The target was an HPt domain-containing protein from Flavobacteriaceae.

Target sequence: MGVYSIQKIDELSGGDADFALSIIQVFLEETPQDMYSLEQAIAAENHTLIYQAAHKIKPNVDLLGMVRTHQLILGIEQQGRSNGDLQQIRSDFAESKELLAKAMEQIKVDYKLD

Starting nanobody, numbered sequentially along the chain: QVQLVETGGGLVQAGGSLRLSCAASGNSSIYINEGWFRQAPGKQRELVAAISERGRTNYADSVKGRFTISRDNTKGSVYLQMNSLKPEDTAVYYCAAIVFDDPIGFQRYWGRGTQVTVSS

A model of the two together, with the target as the first chain:
């Protein structure tokens, strides 16, 4: 089982390799910014901002076939919506951050990107 | 559901300019990527330019420096400014978007296309 998958991107791009690559590059460039926003929302203990930031990240980790990361982000989103347990949110965020970093590094290697 | 409508195509002399607009309507939660594609007669459809929600752009080599993609997040519109047009730019231009909409999931939408004809 790989750390990511481009199957959904290939289907959505209709087989256009340049469009698929543009989606991957957007993921690599913008997802760290979204993770930073989630980190800041967690530090502020602001459940509304936690929900909003996780909601934004959720489709991107799904799109890249990052199953465990997607489950963690979905849980963070739900806890943000329900004013849930901040300790659980912090724990899930830490794991998702590690998994995301691994996936992004592998993508950069696989696609020879910075 | 998203509907994409292209406008701004037409006939122009080589060296001229056109501005294409893509209006999106309907409800959508998150736009993942948007772009312009073109298809000339007898050729495969190809990416011309793509833009993310935050404005990251990507261009085909054949249009770099001549075409500019931009986005108006307030209107939900995407534009393609085409300068220094060449006969080789003649094609039907299509707007495309990939969106994510809970609970439906990922959706790809295409517009119906707008003809651009560049005469020598």
């Amino acid at each position: 089982m790989g750390v990511y998958s481009i199957q959904k991107i290939d289907e959505l791009s209709g087989g256009d390799a340049d469009f698929a690559l543009s989606i991957i590059q957007v993921f690599l460039e913008e997802t760290p910014q979204d993770m930073y926003s989630l980190e800041q929302a967690i530090a502020a203990e602001n459940h509304t901002l936690i929900y909003q930031a996780a909601h934004k990240i959720k489709p991107n980790v799904d799109l890249l076939g990052m199953v465990r990361t997607h489950q963690l982000i979905l849980g963070i989103e739900q806890q943000g919506r329900s004013n849930g347990d901040l300790q659980q949110i912090r724990s899930d965020f830490a794991e998702s951050k590690e998994l995301l970093a691994k996936a992004m590094e592998q993508i950069k290697v696989d696609y020879k990107l910075d | 559901q998203v509907q994409l409508v292209e406008t701004g195509g037409g006939l122009v002399q080589a060296g001229g300019s056109l501005r294409l607009s893509c209006a999106a309507s309907g409800n959508s939660s998150i736009y993942i990527n948007e772009g312009w594609f073109r298809q000339a007669p007898g050729k495969q459809r190809e990416l011309v330019a793509a833009i993310s929600e935050r404005g990251r752009t990507n261009y085909a080599d054949s249009v770099k420096g001549r075409f500019t993609i931009s986005r108006d997040n307030t209107k939900g519109s995407v534009y393609l400014q085409m300068n220094s047009l060449k006969p080789e730019d003649t094609a039907v231009y299509y707007c495309a978007a990939i969106v994510f909409d809970d609970p439906i999931g990922f959706q790809r939408y295409w517009g119906r296309g707008t003809q651009v004809t560049v005469s020598s």

Nothing was measured in a lab; all structures and outcomes here were computed predictions.

The first step, I98L in the binder's CDR3, was predicted to be deleterious. Isoleucine had rested against the target's L12, F19 and I23, whereas leucine reached only L12, and the binder's N33 also lost touch with I23. The two side chains are about equally hydrophobic, so the difference probably lay in how their branching fitted this patch. The starting design remained the running best.

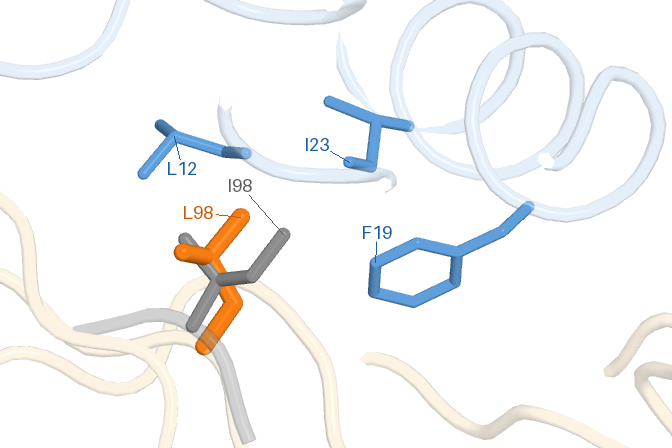
I98L with target L12, F19 and I23, showing the old side chain in gray, the new one in orange and target residues in blue. Dashes in these pictures mark polar contacts in a single prediction; the discussion ignores those that don't recur across predictions.

Next came R54G in CDR2 together with F100I in CDR3, a pair strongly disfavored by the calculation. R54 had formed a salt bridge with the target's D34 and a hydrogen bond to the backbone of E30, while F100 had leaned on the target's P59. With both replaced, the binder could not be placed reliably on the target. Losing a positive charge beside two acidic residues was a plausible cause, but the substitutions were not separated, and neither was kept.

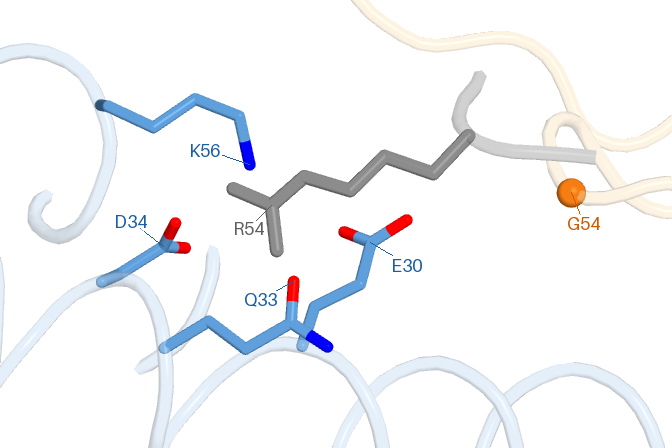
R54G with target E30, Q33, D34 and K56.

With R108M in CDR3, predicted affinity rose. Arginine had lain against the target's L12 and donated a hydrogen bond to its backbone. Methionine gave up that bond but touched both L12 and F19, suggesting that a flexible, uncharged chain suited this greasy surface better. M108 became part of the running best.

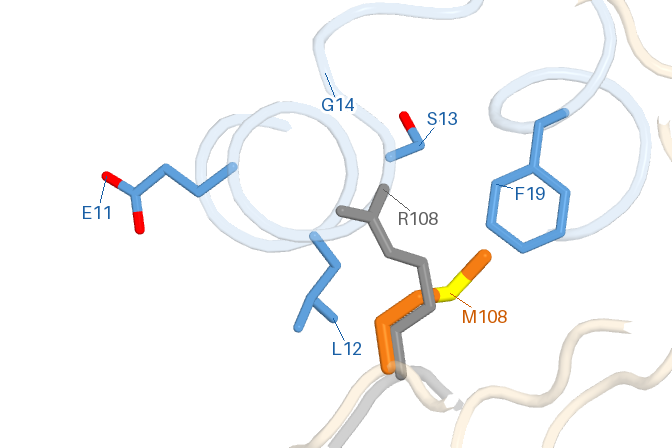
R108M with target E11, L12, S13, G14 and F19.

N58I, at the end of CDR2, ranked worse and was dropped. Asparagine had touched the target's S22, and isoleucine kept that contact while adding L21, so the contacts alone did not explain the result. A purely hydrophobic side chain may have been a poor match for the polar surface around S22.

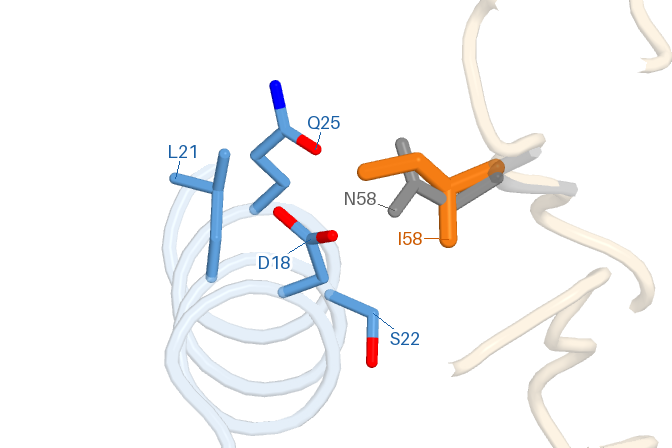
N58I with target D18, L21, S22 and Q25.

The CDR2 substitution E53Y was predicted to be severely damaging. Glutamate had formed a salt bridge with the target's K56, which a bulky, neutral tyrosine could not reproduce. No dependable binding arrangement emerged, leaving it unclear whether the lost charge or the added ring mattered more. E53 stayed.

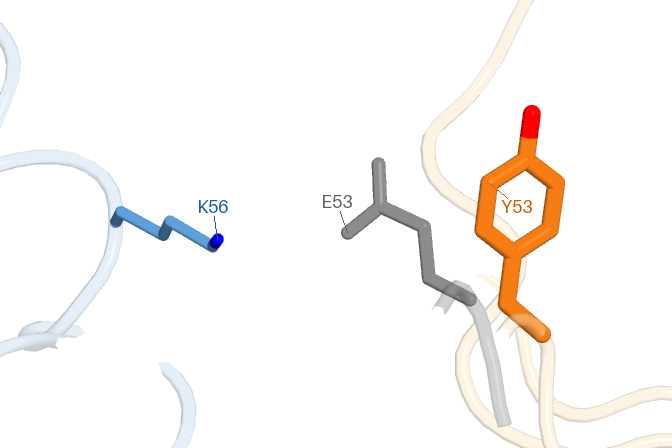
E53Y with target K56.

In CDR1, N33M was predicted to be beneficial. Asparagine had hydrogen-bonded to the target's S22 and touched I23, while methionine spread across F19, S22, I23 and V26. The binder's N58 now made a hydrogen bond to S22 instead. A pliable nonpolar chain seemed to fit this largely hydrophobic helix face well, and M33 was carried forward.

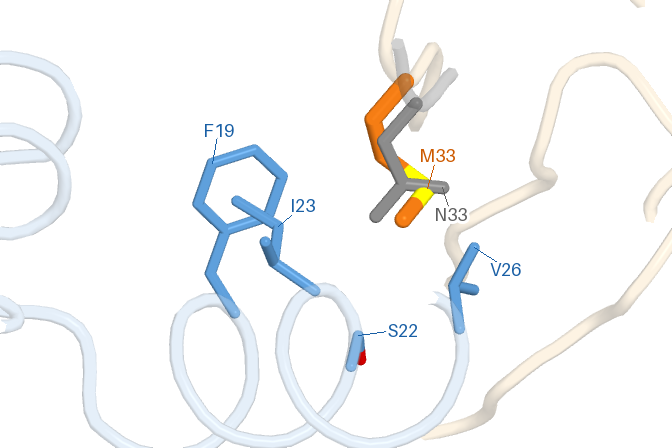
N33M with target F19, S22, I23 and V26.

M33Y, at the same position, ranked far worse. Tyrosine touched the same target residues as methionine and added a hydrogen bond to S22. Elsewhere, however, the binder's R54 lost a salt bridge to E30, N58 lost its bond to S22, and the framework residue F37 came away from the target's D16. The rigid ring may have shifted the binder enough to disturb its neighbors, and methionine was retained.

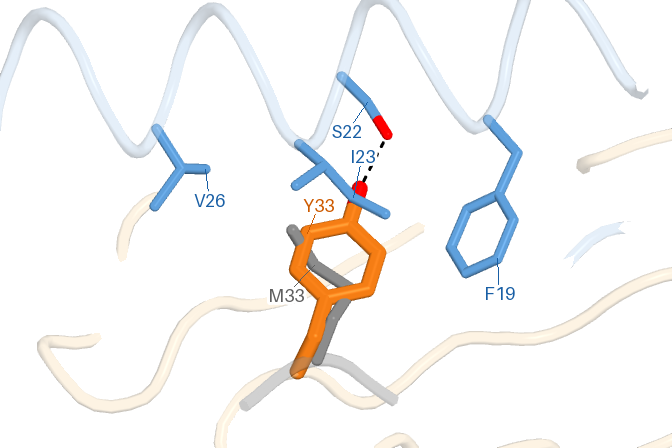
M33Y with target F19, S22, I23 and V26.

The following step combined E53Y with R56L, both in CDR2, and predicted affinity fell. Y53 found no lasting partner in place of the target's K56. The binder's R56 had lain along the target's Q25 and V26 and paired with E29; leucine touched V26 and E29 but could not form a salt bridge. R54's bridge to E30 and N58's hydrogen bonds to S22 and Q25 also disappeared. Since E53Y had already fared badly alone, this said little about leucine itself. The running best was unchanged.

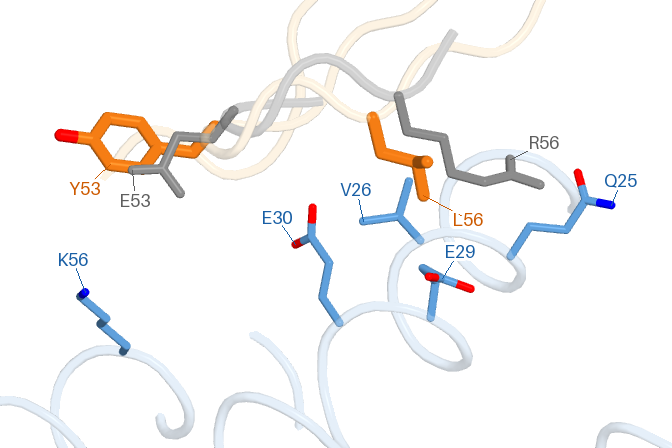
R56L and E53Y with target Q25, V26, E29, E30 and K56.

The calculation disfavored F106R in CDR3. Phenylalanine had sat against the target's P59, D62 and L63. Arginine gained a salt bridge to D62 and touched L12 and L63, but it left P59 and brought its positive charge close to the target's K8. Repulsion and the loss of an aromatic ring on a mostly nonpolar patch probably outweighed the new ion pair, so F106 remained.

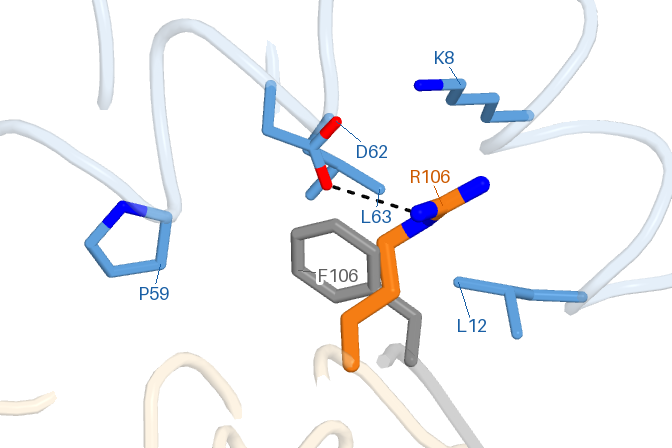
F106R with target K8, L12, P59, D62 and L63.

N58K was predicted to be neutral. Asparagine had by now been hydrogen-bonding to the target's S22 and Q25. Lysine instead stretched along S22, Q25 and V26 to form a salt bridge with E29, while the binder's D102 lost its bridge to the target's own K58. The gains and losses appeared to cancel, and the substitution was not adopted at this step.

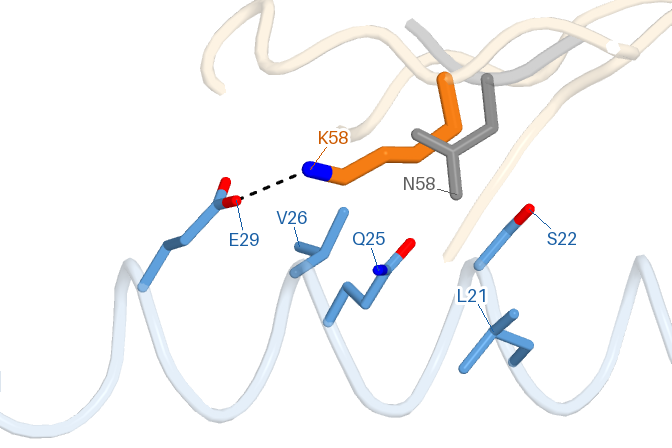
N58K with target L21, S22, Q25, V26 and E29.

R54H was predicted to be deleterious. In the running best, arginine formed salt bridges with the target's E30 and D34 and hydrogen-bonded to Q33, despite lying near the like charge of the target's K56. Histidine, shorter and mostly uncharged, held on to E30 alone, and the binder's E53 lost its bridge to K56. The acidic patch seemed to call for both reach and positive charge, and R54 was kept.

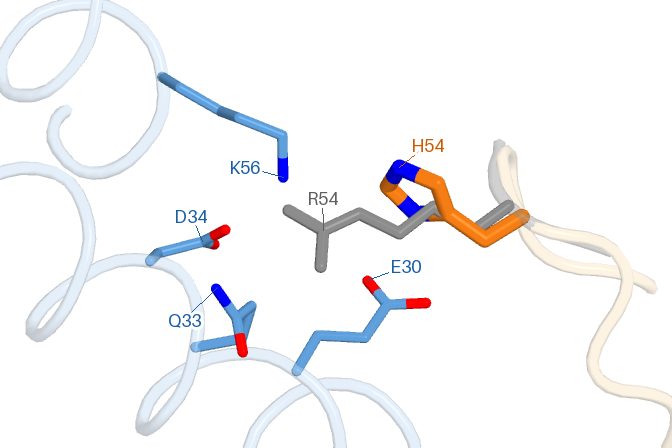
R54H with target E30, Q33, D34 and K56.

R56T and N58K were then made together, and the pair was predicted to be advantageous. Threonine gave up arginine's salt bridge to the target's E29, stayed against V26 and hydrogen-bonded to E30. Lysine again ran along S22, Q25 and V26 and paired with E29. In CDR3, F106 regained the target's L12 and M108 reached S13.

Because N58K alone had been neutral, threonine evidently mattered in this combination, although it was never tried without lysine. One reading was that a short residue at binder position 56 left E29 to the lysine, rather than having two positive chains compete for it. Both substitutions entered the running best.

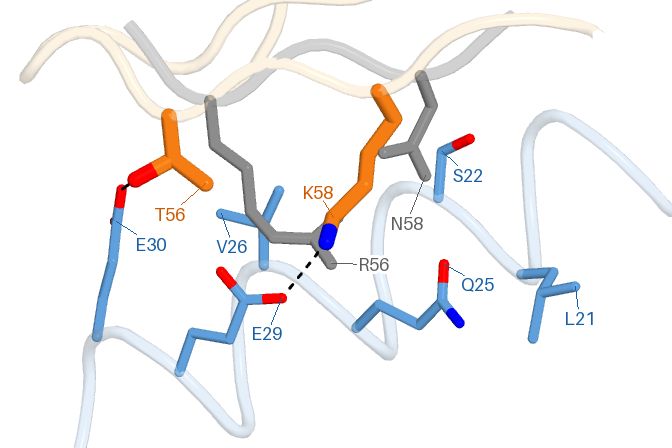
N58K and R56T with target L21, S22, Q25, V26, E29 and E30.

M33Y, tried on this new background, ranked worse. Methionine had covered the target's F19, I23 and V26. Tyrosine kept these contacts and added hydrogen bonds to the side chain of S22 and the backbone of S22 and I23. Meanwhile the binder's L47 lost contact with D18, and M108 with S13. As before, the extra bonding apparently did not make up for accommodating a ring, and M33 stayed.

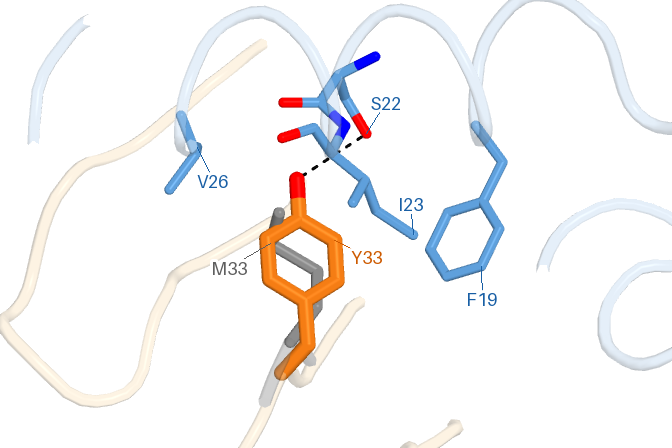
M33Y with target F19, S22, I23 and V26.

F100D in CDR3 was predicted to be tolerated, with no real change. Phenylalanine had by then only grazed the target's D62, and aspartate lay against P59. That such different side chains fared alike suggested that the position contributed little in this design. F100 was left in place.

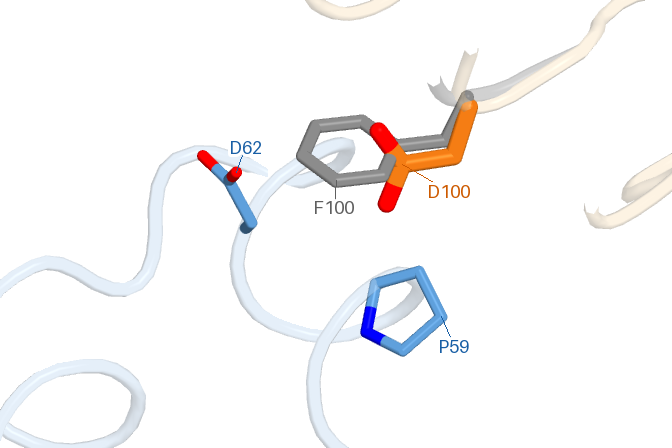
F100D with target P59 and D62.

With I98Y, predicted affinity fell sharply. Isoleucine had been touching the target's L12 and F19; tyrosine added I23, L63 and a hydrogen bond to the backbone of K8. Yet the binder's F106 lost L12, M108 lost S13, and R54 lost its salt bridge to E30. The large ring may have wedged into the patch at its neighbors' expense. Together with I98L, this pointed to a site sensitive to shape, and isoleucine was retained.

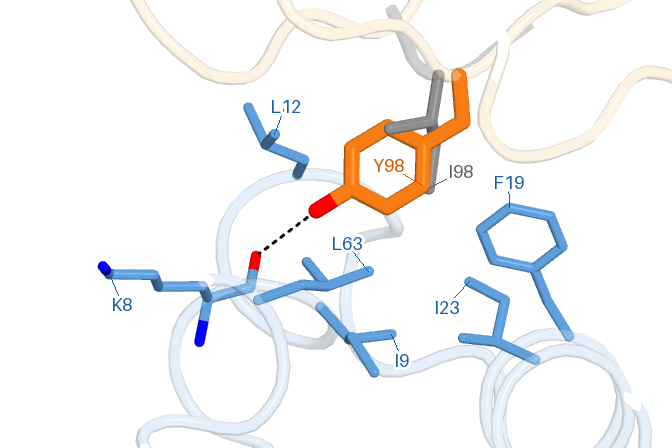
I98Y with target K8, I9, L12, F19, I23 and L63.

I104L in CDR3 was neutral by the calculation. Neither side chain made a persistent contact with the target, so this conservative exchange had little to act on, and it was not carried forward.

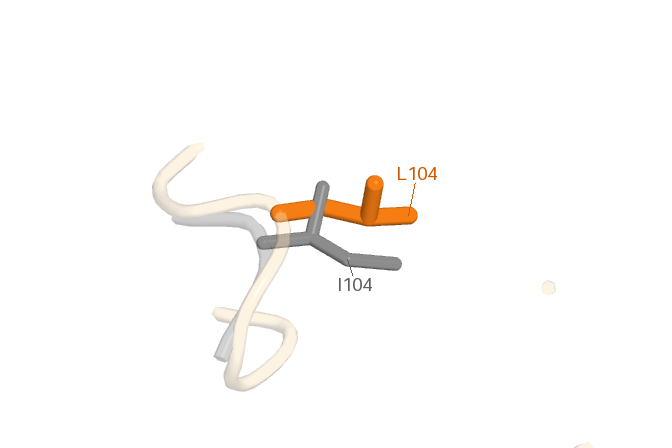
I104L, with no target residue near enough to be drawn.

The best design overall carried N33M, R56T, N58K and R108M. It ranked far better than the start, and its interface was predicted with confidence.

Final sequence: QVQLVETGGGLVQAGGSLRLSCAASGNSSIYIMEGWFRQAPGKQRELVAAISERGTTKYADSVKGRFTISRDNTKGSVYLQMNSLKPEDTAVYYCAAIVFDDPIGFQMYWGRGTQVTVSS

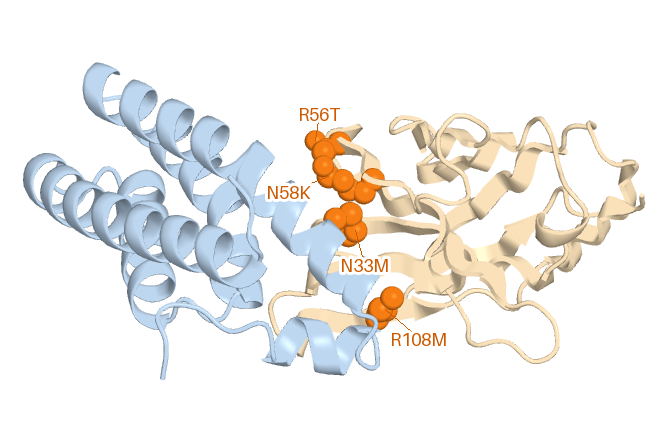
The whole final complex, with the target in pale blue, the binder in pale orange and side chains that differ from the start as orange spheres.

Taken together, the predictions favored close-fitting nonpolar side chains over the target's L12, F19, I23, V26, P59 and L63. That meant methionine at binder positions 33 and 108, isoleucine at 98 and phenylalanine at 106, supported by I32 against P59 and by the framework residues F37 and L47 against F19. Along the target's acidic stretch, they favored R54 reaching E30 and D34, S52 and T56 hydrogen-bonding to E30, and the binder's K58, in combination with T56, pairing with E29. They also favored keeping E53, although its bridge to the target's K56 was not among the final contacts. Binder positions 100 and 104 seemed more permissive.

The predictions argued against tyrosine at binder positions 33, 53 and 98, leucine at 98, isoleucine at 58, a shorter, largely uncharged residue at 54, and a positive charge at 106 beside the target's K8. An added hydrogen bond or salt bridge was not enough when the side chain making it cost contacts elsewhere.